# Nanobody substitutions against ribosomal protein uL24

The target was bacterial uL24, a protein of the large ribosomal subunit. The site spanned strands and adjoining loops, mixing aliphatic side chains with acidic and basic ones.

Target sequence: MSKIKAGDEVVVIAGNERGTRAKVLQVISSKDRVLLEGVNKRKHHEKPRSESEPGGIIEREAPIHLSNVMLASRYDSKVANK

Starting nanobody (VHH): QVKLQESGGGLVQPGGSLRLSCASSVPVAGANLNGWYRQAPGKQRELVAGIFINLQLAYADSVKGRFTISRDDAKNTVFLQMNSLTTEDTAVYYCNAVIVADGYAYRYWGQGTQVTVSS

The predicted pose of the binder on its target:
């Protein structure tokens, strides 16, 4: 099975985002997690760090489990063979 | 704080070209994604072109062959060369950086630059 890496396109195959295609931002192998562009976005309250970094609410993608994604090429191959 | 500033937008005739620039307050080579997005009136913001940390490039199908993303790491600047423009390319263009920290992807936006393609 091909190793998923940054820049690869994957399909989310489980959960609320099922069916979504997205580019991989980073794989977090130590936790079996992956960060996907535009997937699992959450608002986060960032604390102030200085006058020039006052904090606030920012948007960030949270990781999802690797078992919930499949390389788009593999996904498309499975659909084509059935 | 990451600051991004776009420039190079404007009014252009169909078939024309524009080059957008995005100055970054942090090294562009360290970002997990350096991207250009656009948002036309009444539409959702869409990724137009991106450079991932492994230098893989991505383009929206509607711009492939016409737009080229590049960057100058020494100047901390990301570029979007836009050729063969059509009225469908009219939008506010935003540059964007995604930085992964603590297992989360943090997304930062510029203010946007208007591109208007008008016959």
């Amino acid at each position: 099975m091909s190793k998923i890496k940054a820049g690869d396109e994957v399909v989310v195959i489980a959960g609320n985002e099922r069916g979504t295609r997205a580019k991989v931002l980073q794989v977090i192998s130590s936790k079996d997690r992956v960060l996907l562009e535009g997937v699992n976005k959450r608002k986060h309250h960032e604390k102030p760090r200085s006058e020039s970094e006052p904090g606030g609410i920012i948007e960030r993608e949270a990781p999802i489990h690797l078992s919930n994604v499949m390389l788009a090429s593999r996904y498309d191959s499975k659909v084509a063979n059935k | 704080q990451v600051k991004l500033q776009e420039s190079g937008g404007g009014l252009v005739q169909p078939g024309g070209s524009l080059r957008l620039s995005c100055a970054s307050s942090v090294p562009v080579a360290g970002a997990n994604l350096n991207g250009w997005y656009r948002q036309a009136p009444g539409k959702q913001r869409e990724l137009v072109a991106g450079i991932f940390i492994n230098l893989q490039l991505a383009y929206a199908d509607s711009v492939k062959g016409r737009f080229t993303i590049s960057r100058d790491d020494a100047k901390n600047t990301v570029f979007l060369q836009m050729n063969s423009l059509t009225t469908e390319d009219t939008a506010v263009y935003y540059c964007n950086a995604v930085i992964v920290a603590d297992g989360y992807a943090y997304r930062y936006w510029g203010q946007g630059t208007q591109v208007t393609v008008s016959s």

Every structure and effect described here was computed, not measured. Numbering ran sequentially along each chain. Each candidate was built on and compared with the reference, the best design up to that point; substitutions were carried forward only where stated.

## p.Gly103Asn + p.Ala105Asp

In the binder's CDR3, Gly103 grazed target Ile28, Leu35 and Pro63, while Ala105 lay against target Leu35 and Glu61, pairing backbones with the latter. With both replaced, binding dropped, per the model. No reliable pose emerged; aspartate may have been repelled by that glutamate.

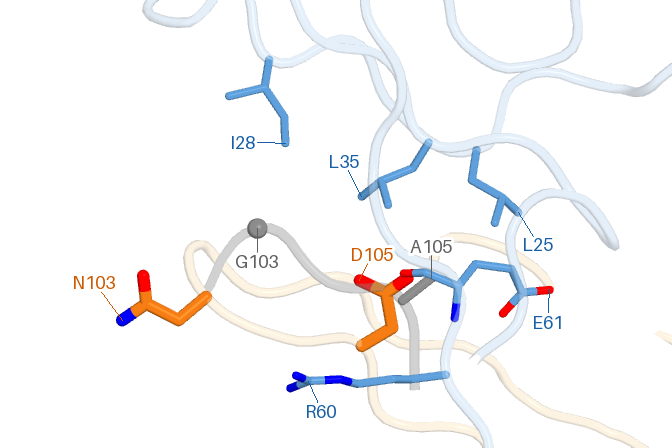
p.Gly103Asn + p.Ala105Asp overlaid on the reference pose, with old side chains gray, new ones orange, and target residues, including Ile28, Leu35 and Glu61, blue. Each close-up shows one of several predicted models, with close polar atoms joined by dashes; some don't hold up in repeat predictions, and the text doesn't count them.

## p.Gly103Phe

Phenylalanine replaced the binder's glycine beside target Ile28. The predicted grip was about as tight as before. The pose was uncertain, but bulk appeared tolerable here.

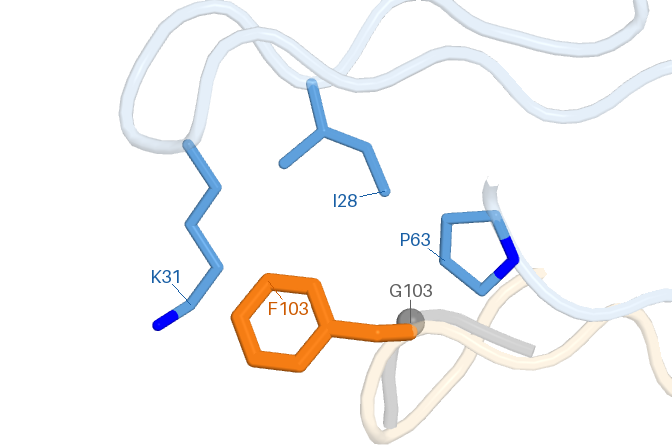
p.Gly103Phe with target Ile28, Lys31 and Pro63.

## p.Leu33Asn + p.Tyr104Phe + p.Tyr106Arg

CDR1 Leu33 touched target Leu25. CDR3 Tyr104 covered target Arg60, Ala62 and Pro63, and CDR3 Tyr106 met target Ile58 and hydrogen-bonded to Arg60. The substitutions seemed to diminish predicted affinity. New contacts were unresolved; losing leucine-to-leucine packing was one possible cost.

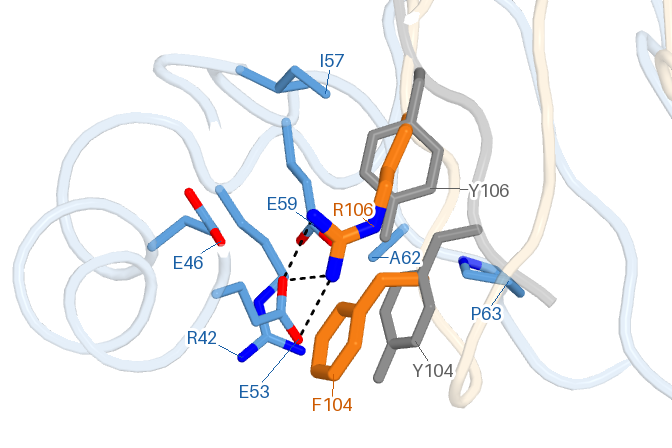
p.Tyr104Phe + p.Tyr106Arg with target Arg42, Glu59, Ala62 and Pro63.

## p.Phe52Tyr + p.Tyr104Lys + p.Tyr106Thr

CDR2 Phe52 rested on target Gly7 and Lys23, and both CDR3 tyrosines contacted target Arg60. The combination was expected to weaken binding. It could not be placed reliably, though lysine near that arginine might have caused repulsion.

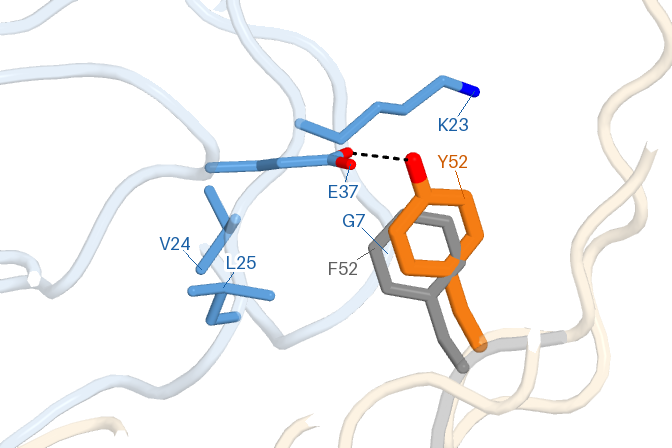
p.Phe52Tyr with target Gly7, Lys23 and Leu25.

## p.Phe52Glu + p.Tyr106Arg

Charged residues were tried in place of the binder's rings on target Gly7 and Lys23, and on Ile58 and Arg60. Modelled binding fell. The geometry stayed unclear; lost aromatic packing or two facing arginines could have been responsible.

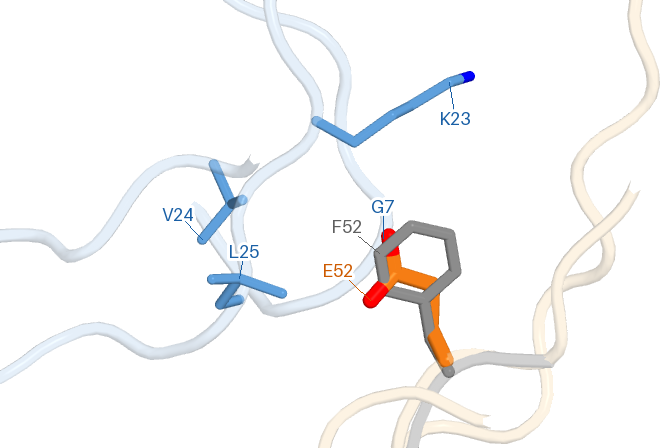
p.Phe52Glu overlaid on the reference pose, with target Gly7 and Lys23.

## p.Tyr106Val

Valine replaced the CDR3 tyrosine contacting target Ile58 and Arg60. The computed grip was neither appreciably tighter nor looser. Valine still leaned on that arginine, without a hydrogen bond, and binder Arg107 lost its packing against target Glu37. The ring and hydroxyl therefore looked dispensable.

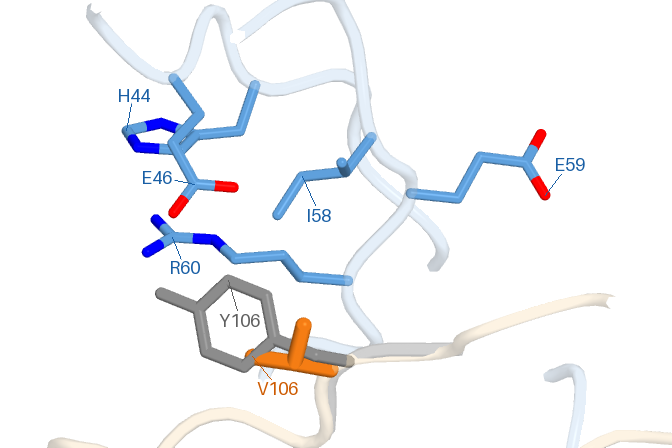
p.Tyr106Val with target Ile58, Glu59 and Arg60.

## p.Ile53Phe + p.Val100Gln + p.Arg107Asn

CDR2 Ile53 skimmed target Ala6, CDR3 Val100 sat against target Gln26 and Leu35, and CDR3 Arg107 formed salt bridges with target Glu37 and Glu61. Replacing them appeared to reduce modelled affinity. No dependable pose resulted, but short, neutral asparagine could not have kept those bridges.

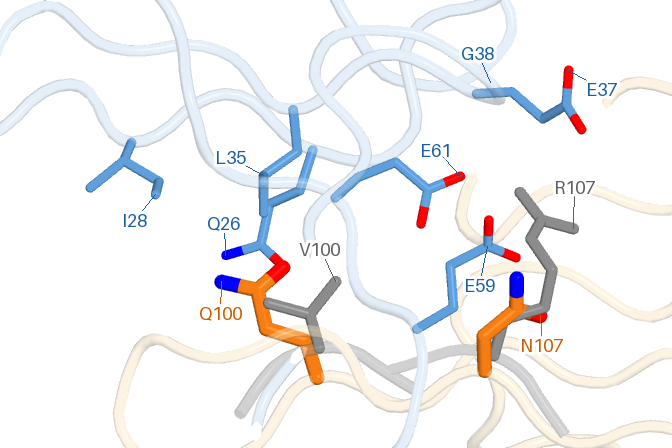
p.Val100Gln + p.Arg107Asn overlaid on the reference pose, with target Gln26, Leu35, Glu37 and Glu61.

## p.Val100His

The CDR3 valine against target Gln26 and Leu35 became histidine. This was expected to weaken binding. Its contacts were uncertain; a larger, polar ring probably fitted less well than a compact aliphatic group.

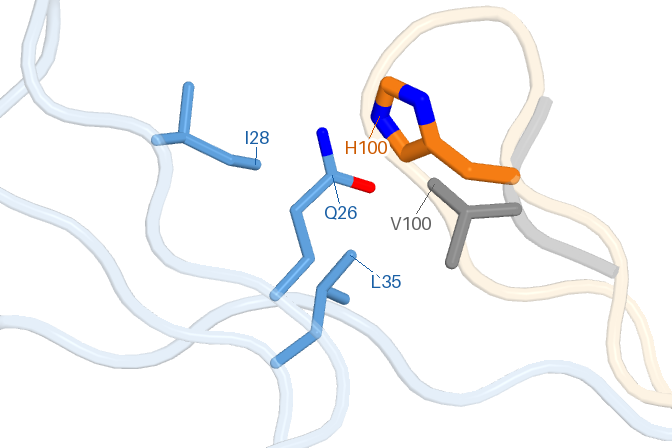
p.Val100His with target Gln26, Ile28 and Leu35.

## p.Tyr104Arg

Arginine was tried where CDR3 Tyr104 covered target Arg60, Ala62 and Pro63; binding held steady, per the model. The new residue formed a salt bridge with target Glu46, and binder Ala105's backbone hydrogen bond moved from target Glu61 to Arg60, among other shifts. The charge pair may have offset the lost packing.

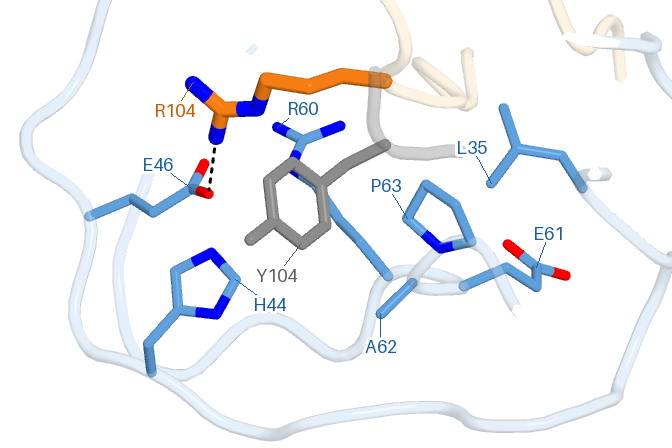
p.Tyr104Arg with target Glu46, Arg60, Ala62 and Pro63.

## p.Arg107Tyr

Tyrosine replaced the CDR3 arginine bridging target Glu37 and Glu61. The predicted grip was tighter, and this candidate became the reference.

The tyrosine lay against target Lys41, Glu59 and Glu61, hydrogen-bonded to Glu61 and the Gly38 backbone, and paired backbones with Glu59. Binder Trp109 also gained a hydrogen bond to target Glu59, while binder Tyr104 left target Pro63. This broader network apparently outweighed the salt bridges, which often contribute little when exposed to water.

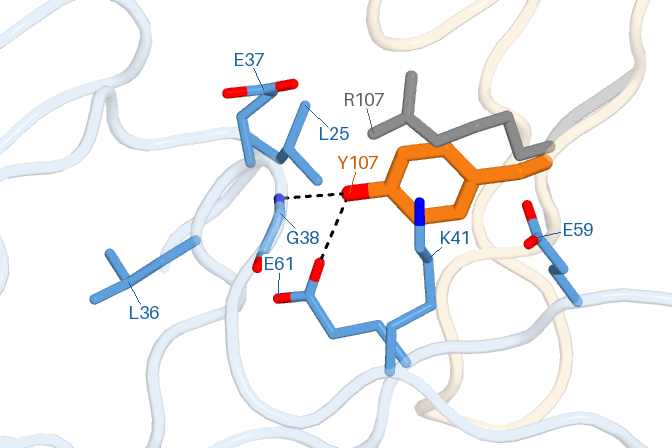
p.Arg107Tyr with target Glu37, Gly38, Lys41, Glu59 and Glu61.

## p.Gly103Ser + p.Tyr104Trp + p.Ala105Leu

These consecutive CDR3 residues lay, respectively, near target Ile28, on Arg60 and Ala62, and against Leu35 and Glu61. Enlarging them seemed to diminish predicted affinity sharply. The pose was unresolved; crowding might have disrupted the backbone pairing with target Glu61.

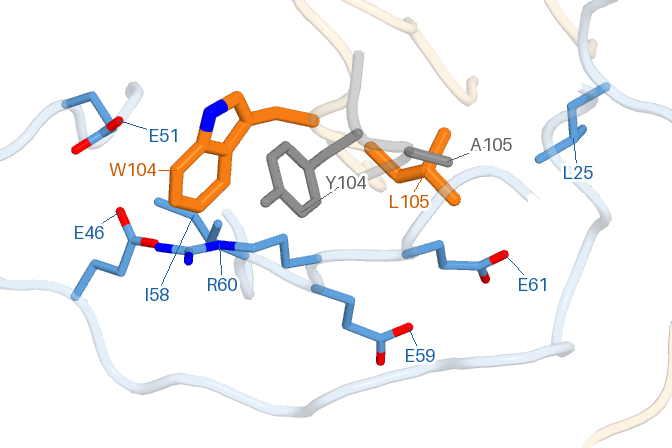
p.Tyr104Trp + p.Ala105Leu with target Leu25, Glu46, Arg60 and Glu61.

## p.Phe52Tyr + p.Tyr107Phe

The CDR2 ring on target Gly7 and Lys23 through Leu25 gained a hydroxyl, and the CDR3 residue bonded to target Gly38 and Glu61 lost one. Binding was expected to be far weaker. No trustworthy pose showed why. Burying the added hydroxyl or losing the existing one could each have been costly.

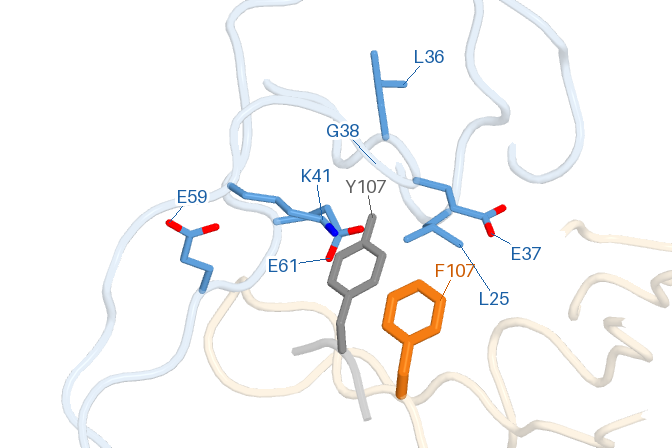
p.Tyr107Phe with target Gly38, Lys41, Glu59 and Glu61.

## p.Gln56Asn + p.Gly103Asp

CDR2 Gln56 touched target Gly7, and CDR3 Gly103 only brushed the patch around target Ile28. With both replaced, modelled binding held steady. The asparagine hydrogen-bonded to target Ala6's backbone; the aspartate met target Ile28 and Pro63 and formed a salt bridge with Lys31. Losses elsewhere, including hydrogen bonds to target Arg60 and Gly38, perhaps cancelled these gains.

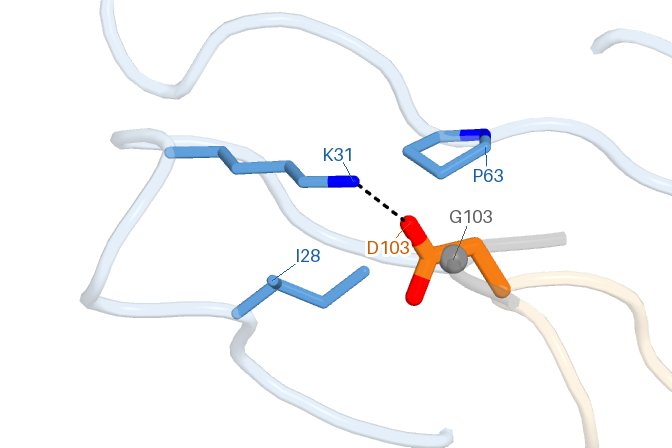
p.Gly103Asp with target Ile28, Lys31 and Pro63.

## p.Asn32Tyr

CDR1 Asn32 hydrogen-bonded to target Gln26. The tyrosine variant's computed grip was looser. The nanobody adopted a different pose, with the tyrosine against target Tyr75 and hydrogen-bonded to target Arg21 and Asp76. The original arrangement may have lacked room for a ring.

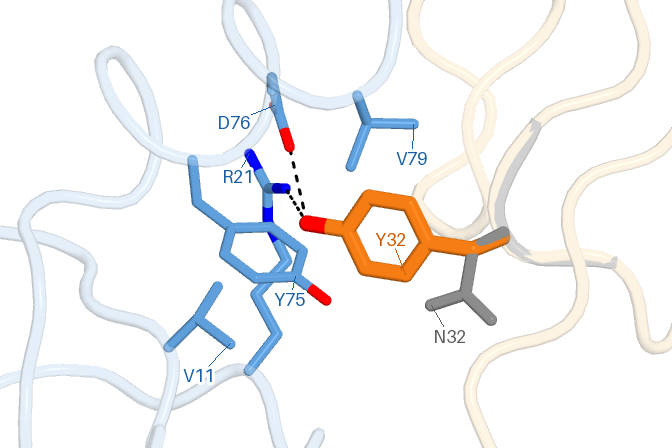
p.Asn32Tyr with target Arg21, Tyr75 and Asp76, the reference binder overlaid on the new pose.

## p.Ala58Ser + p.Tyr107His

CDR2 Ala58 scarcely reached target Lys23, while CDR3 Tyr107 engaged target Gly38, Lys41, Glu59 and Glu61. The pair seemed to enhance predicted affinity and was carried into the reference.

Serine hydrogen-bonded to target Lys23, and histidine kept a hydrogen bond to target Glu61. The tyrosine's other contacts disappeared, as did binder Trp109's bond to target Glu59 and binder Ala105's contact with target Leu35. Serine's hydroxyl plausibly suited the lysine amine, but the contacts did not fully explain the gain, and neither substitution was tested alone.

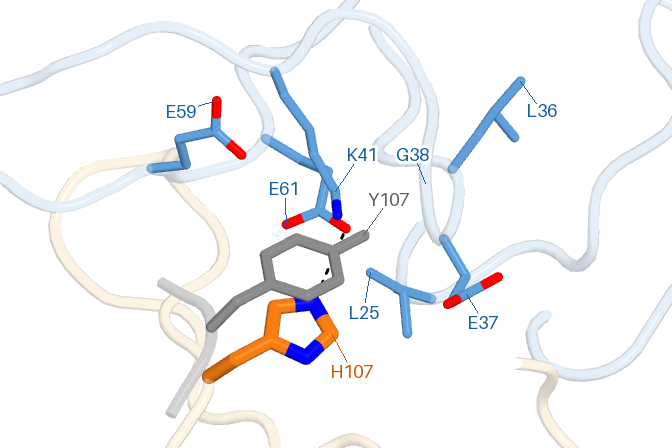
p.Tyr107His with target Gly38, Lys41, Glu59 and Glu61.

## p.Tyr104Gly + p.Ala105Arg + p.His107Asn

CDR3 Tyr104 covered target Arg60 and Ala62, and binder Ala105 and His107 both bonded to target Glu61. The substitutions were expected to weaken binding greatly. Placement was unreliable; removing a ring while crowding the neighboring position may have unsettled the loop.

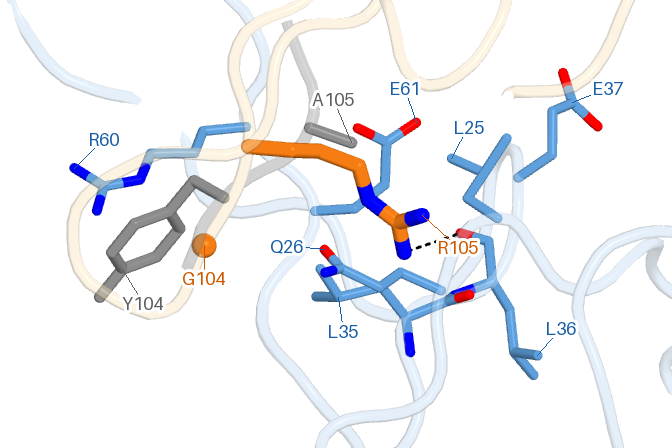
p.Tyr104Gly + p.Ala105Arg with target Leu35, Arg60 and Glu61.

## p.Phe52Asn + p.Gln56Ser

Smaller residues were tried in CDR2, where Phe52 covered target Gly7 and Lys23, and binder Gln56 bonded to that glycine's backbone. Binding dropped steeply, per the model. No clear pose formed. Glycine leaves a flat surface suited to a ring, which these short polar groups probably could not cover.

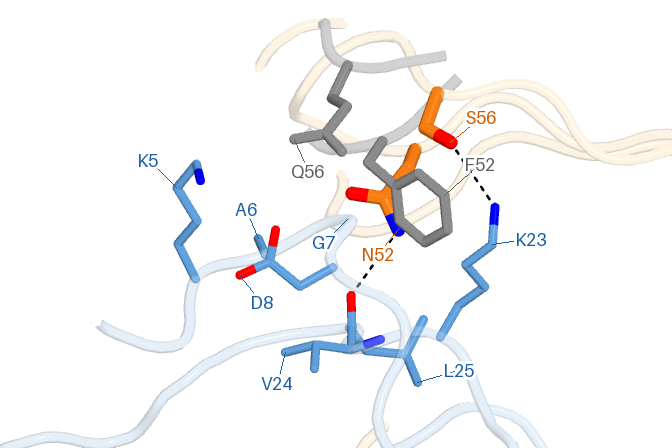
p.Phe52Asn + p.Gln56Ser with target Ala6, Gly7 and Lys23.

## p.Leu33Tyr + p.Ser58Leu + p.Tyr104Leu

Binder Leu33, Ser58 and Tyr104 contacted target Leu25, Lys23, and Arg60 with Ala62, respectively. The variant's predicted grip was much looser. Binder Tyr33 hardly reached target Leu25, binder Leu58 met target Lys23 without a hydrogen bond, and binder Leu104 touched target His44, Arg60 and Ala62. Hydrogen bonds to target Gln26 and Arg60 also vanished, suggesting damage spread across the interface.

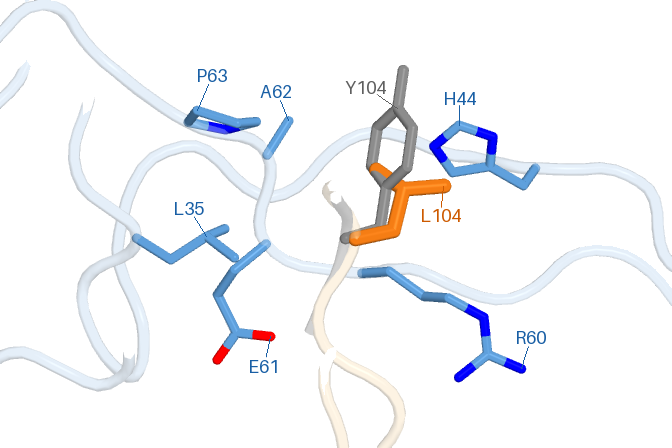
p.Tyr104Leu with target His44, Arg60 and Ala62.

## p.Ala31Phe + p.Gly103Phe + p.Tyr106Asn

CDR1 Ala31 had no consistent target contact, CDR3 Gly103 grazed the patch around target Ile28, and CDR3 Tyr106 engaged target Ile58 and Arg60. The combination appeared to enhance computed affinity and became the reference.

Binder Phe103 settled against target Ile28 and Lys31, and binder Asn106 preserved the hydrogen bond to target Arg60. Binder Phe31 found no steady partner, and binder Gln1 left target Glu53. The added nonpolar packing may have helped, but p.Gly103Phe alone had been neutral in the starting design, so the gain could not be assigned to it.

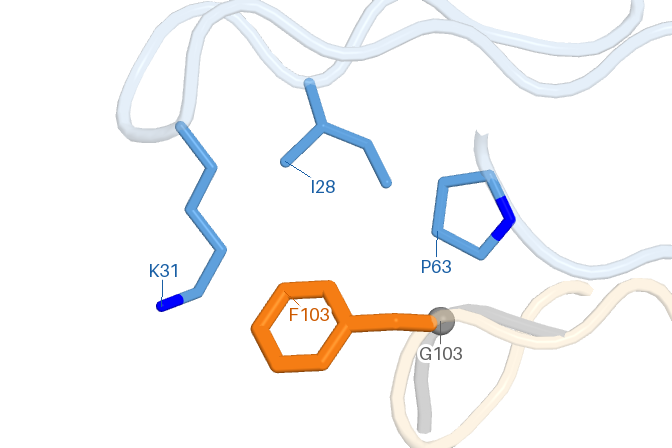
p.Gly103Phe with target Ile28, Lys31 and Pro63.

## The resulting design

The best design carried p.Ala31Phe + p.Ala58Ser + p.Gly103Phe + p.Tyr106Asn + p.Arg107His. It was predicted to bind far better than the start, with moderate confidence in its interface.

Final sequence: QVKLQESGGGLVQPGGSLRLSCASSVPVAGFNLNGWYRQAPGKQRELVAGIFINLQLSYADSVKGRFTISRDDAKNTVFLQMNSLTTEDTAVYYCNAVIVADFYANHYWGQGTQVTVSS

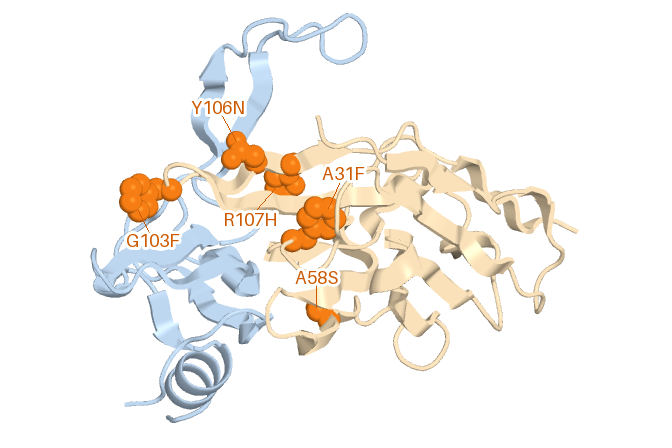
The final complex, with the target pale blue, the binder pale orange and substituted side chains as orange spheres.

## What the predictions favored

In CDR1 and CDR2, the predictions favored Asn32 bonding to target Gln26, Leu33 on target Leu25, Phe52 over target Gly7 and Lys23, and a small hydroxyl at binder position 58 beside that lysine. Binder Asn54 and Gln56 supplied amides for the target backbone, and framework Tyr37 bonded to target Glu37.

In CDR3, they favored compact Val100 near target Leu35, small Ala105 pairing backbones with target Glu61, and a hydrogen-bonding ring, tyrosine or histidine, at binder position 107. Other binder positions were more permissive: 103 accepted phenylalanine or aspartate, 104 tyrosine or arginine, and 106 tyrosine, valine or asparagine.

The clearest things to avoid in the binder were tyrosine at 32 and histidine at 100. Every candidate that replaced Leu33, made Phe52 more polar, enlarged Ala105, or introduced Arg106, Asn107 or Phe107 was also predicted to bind more weakly, although those substitutions always came with others.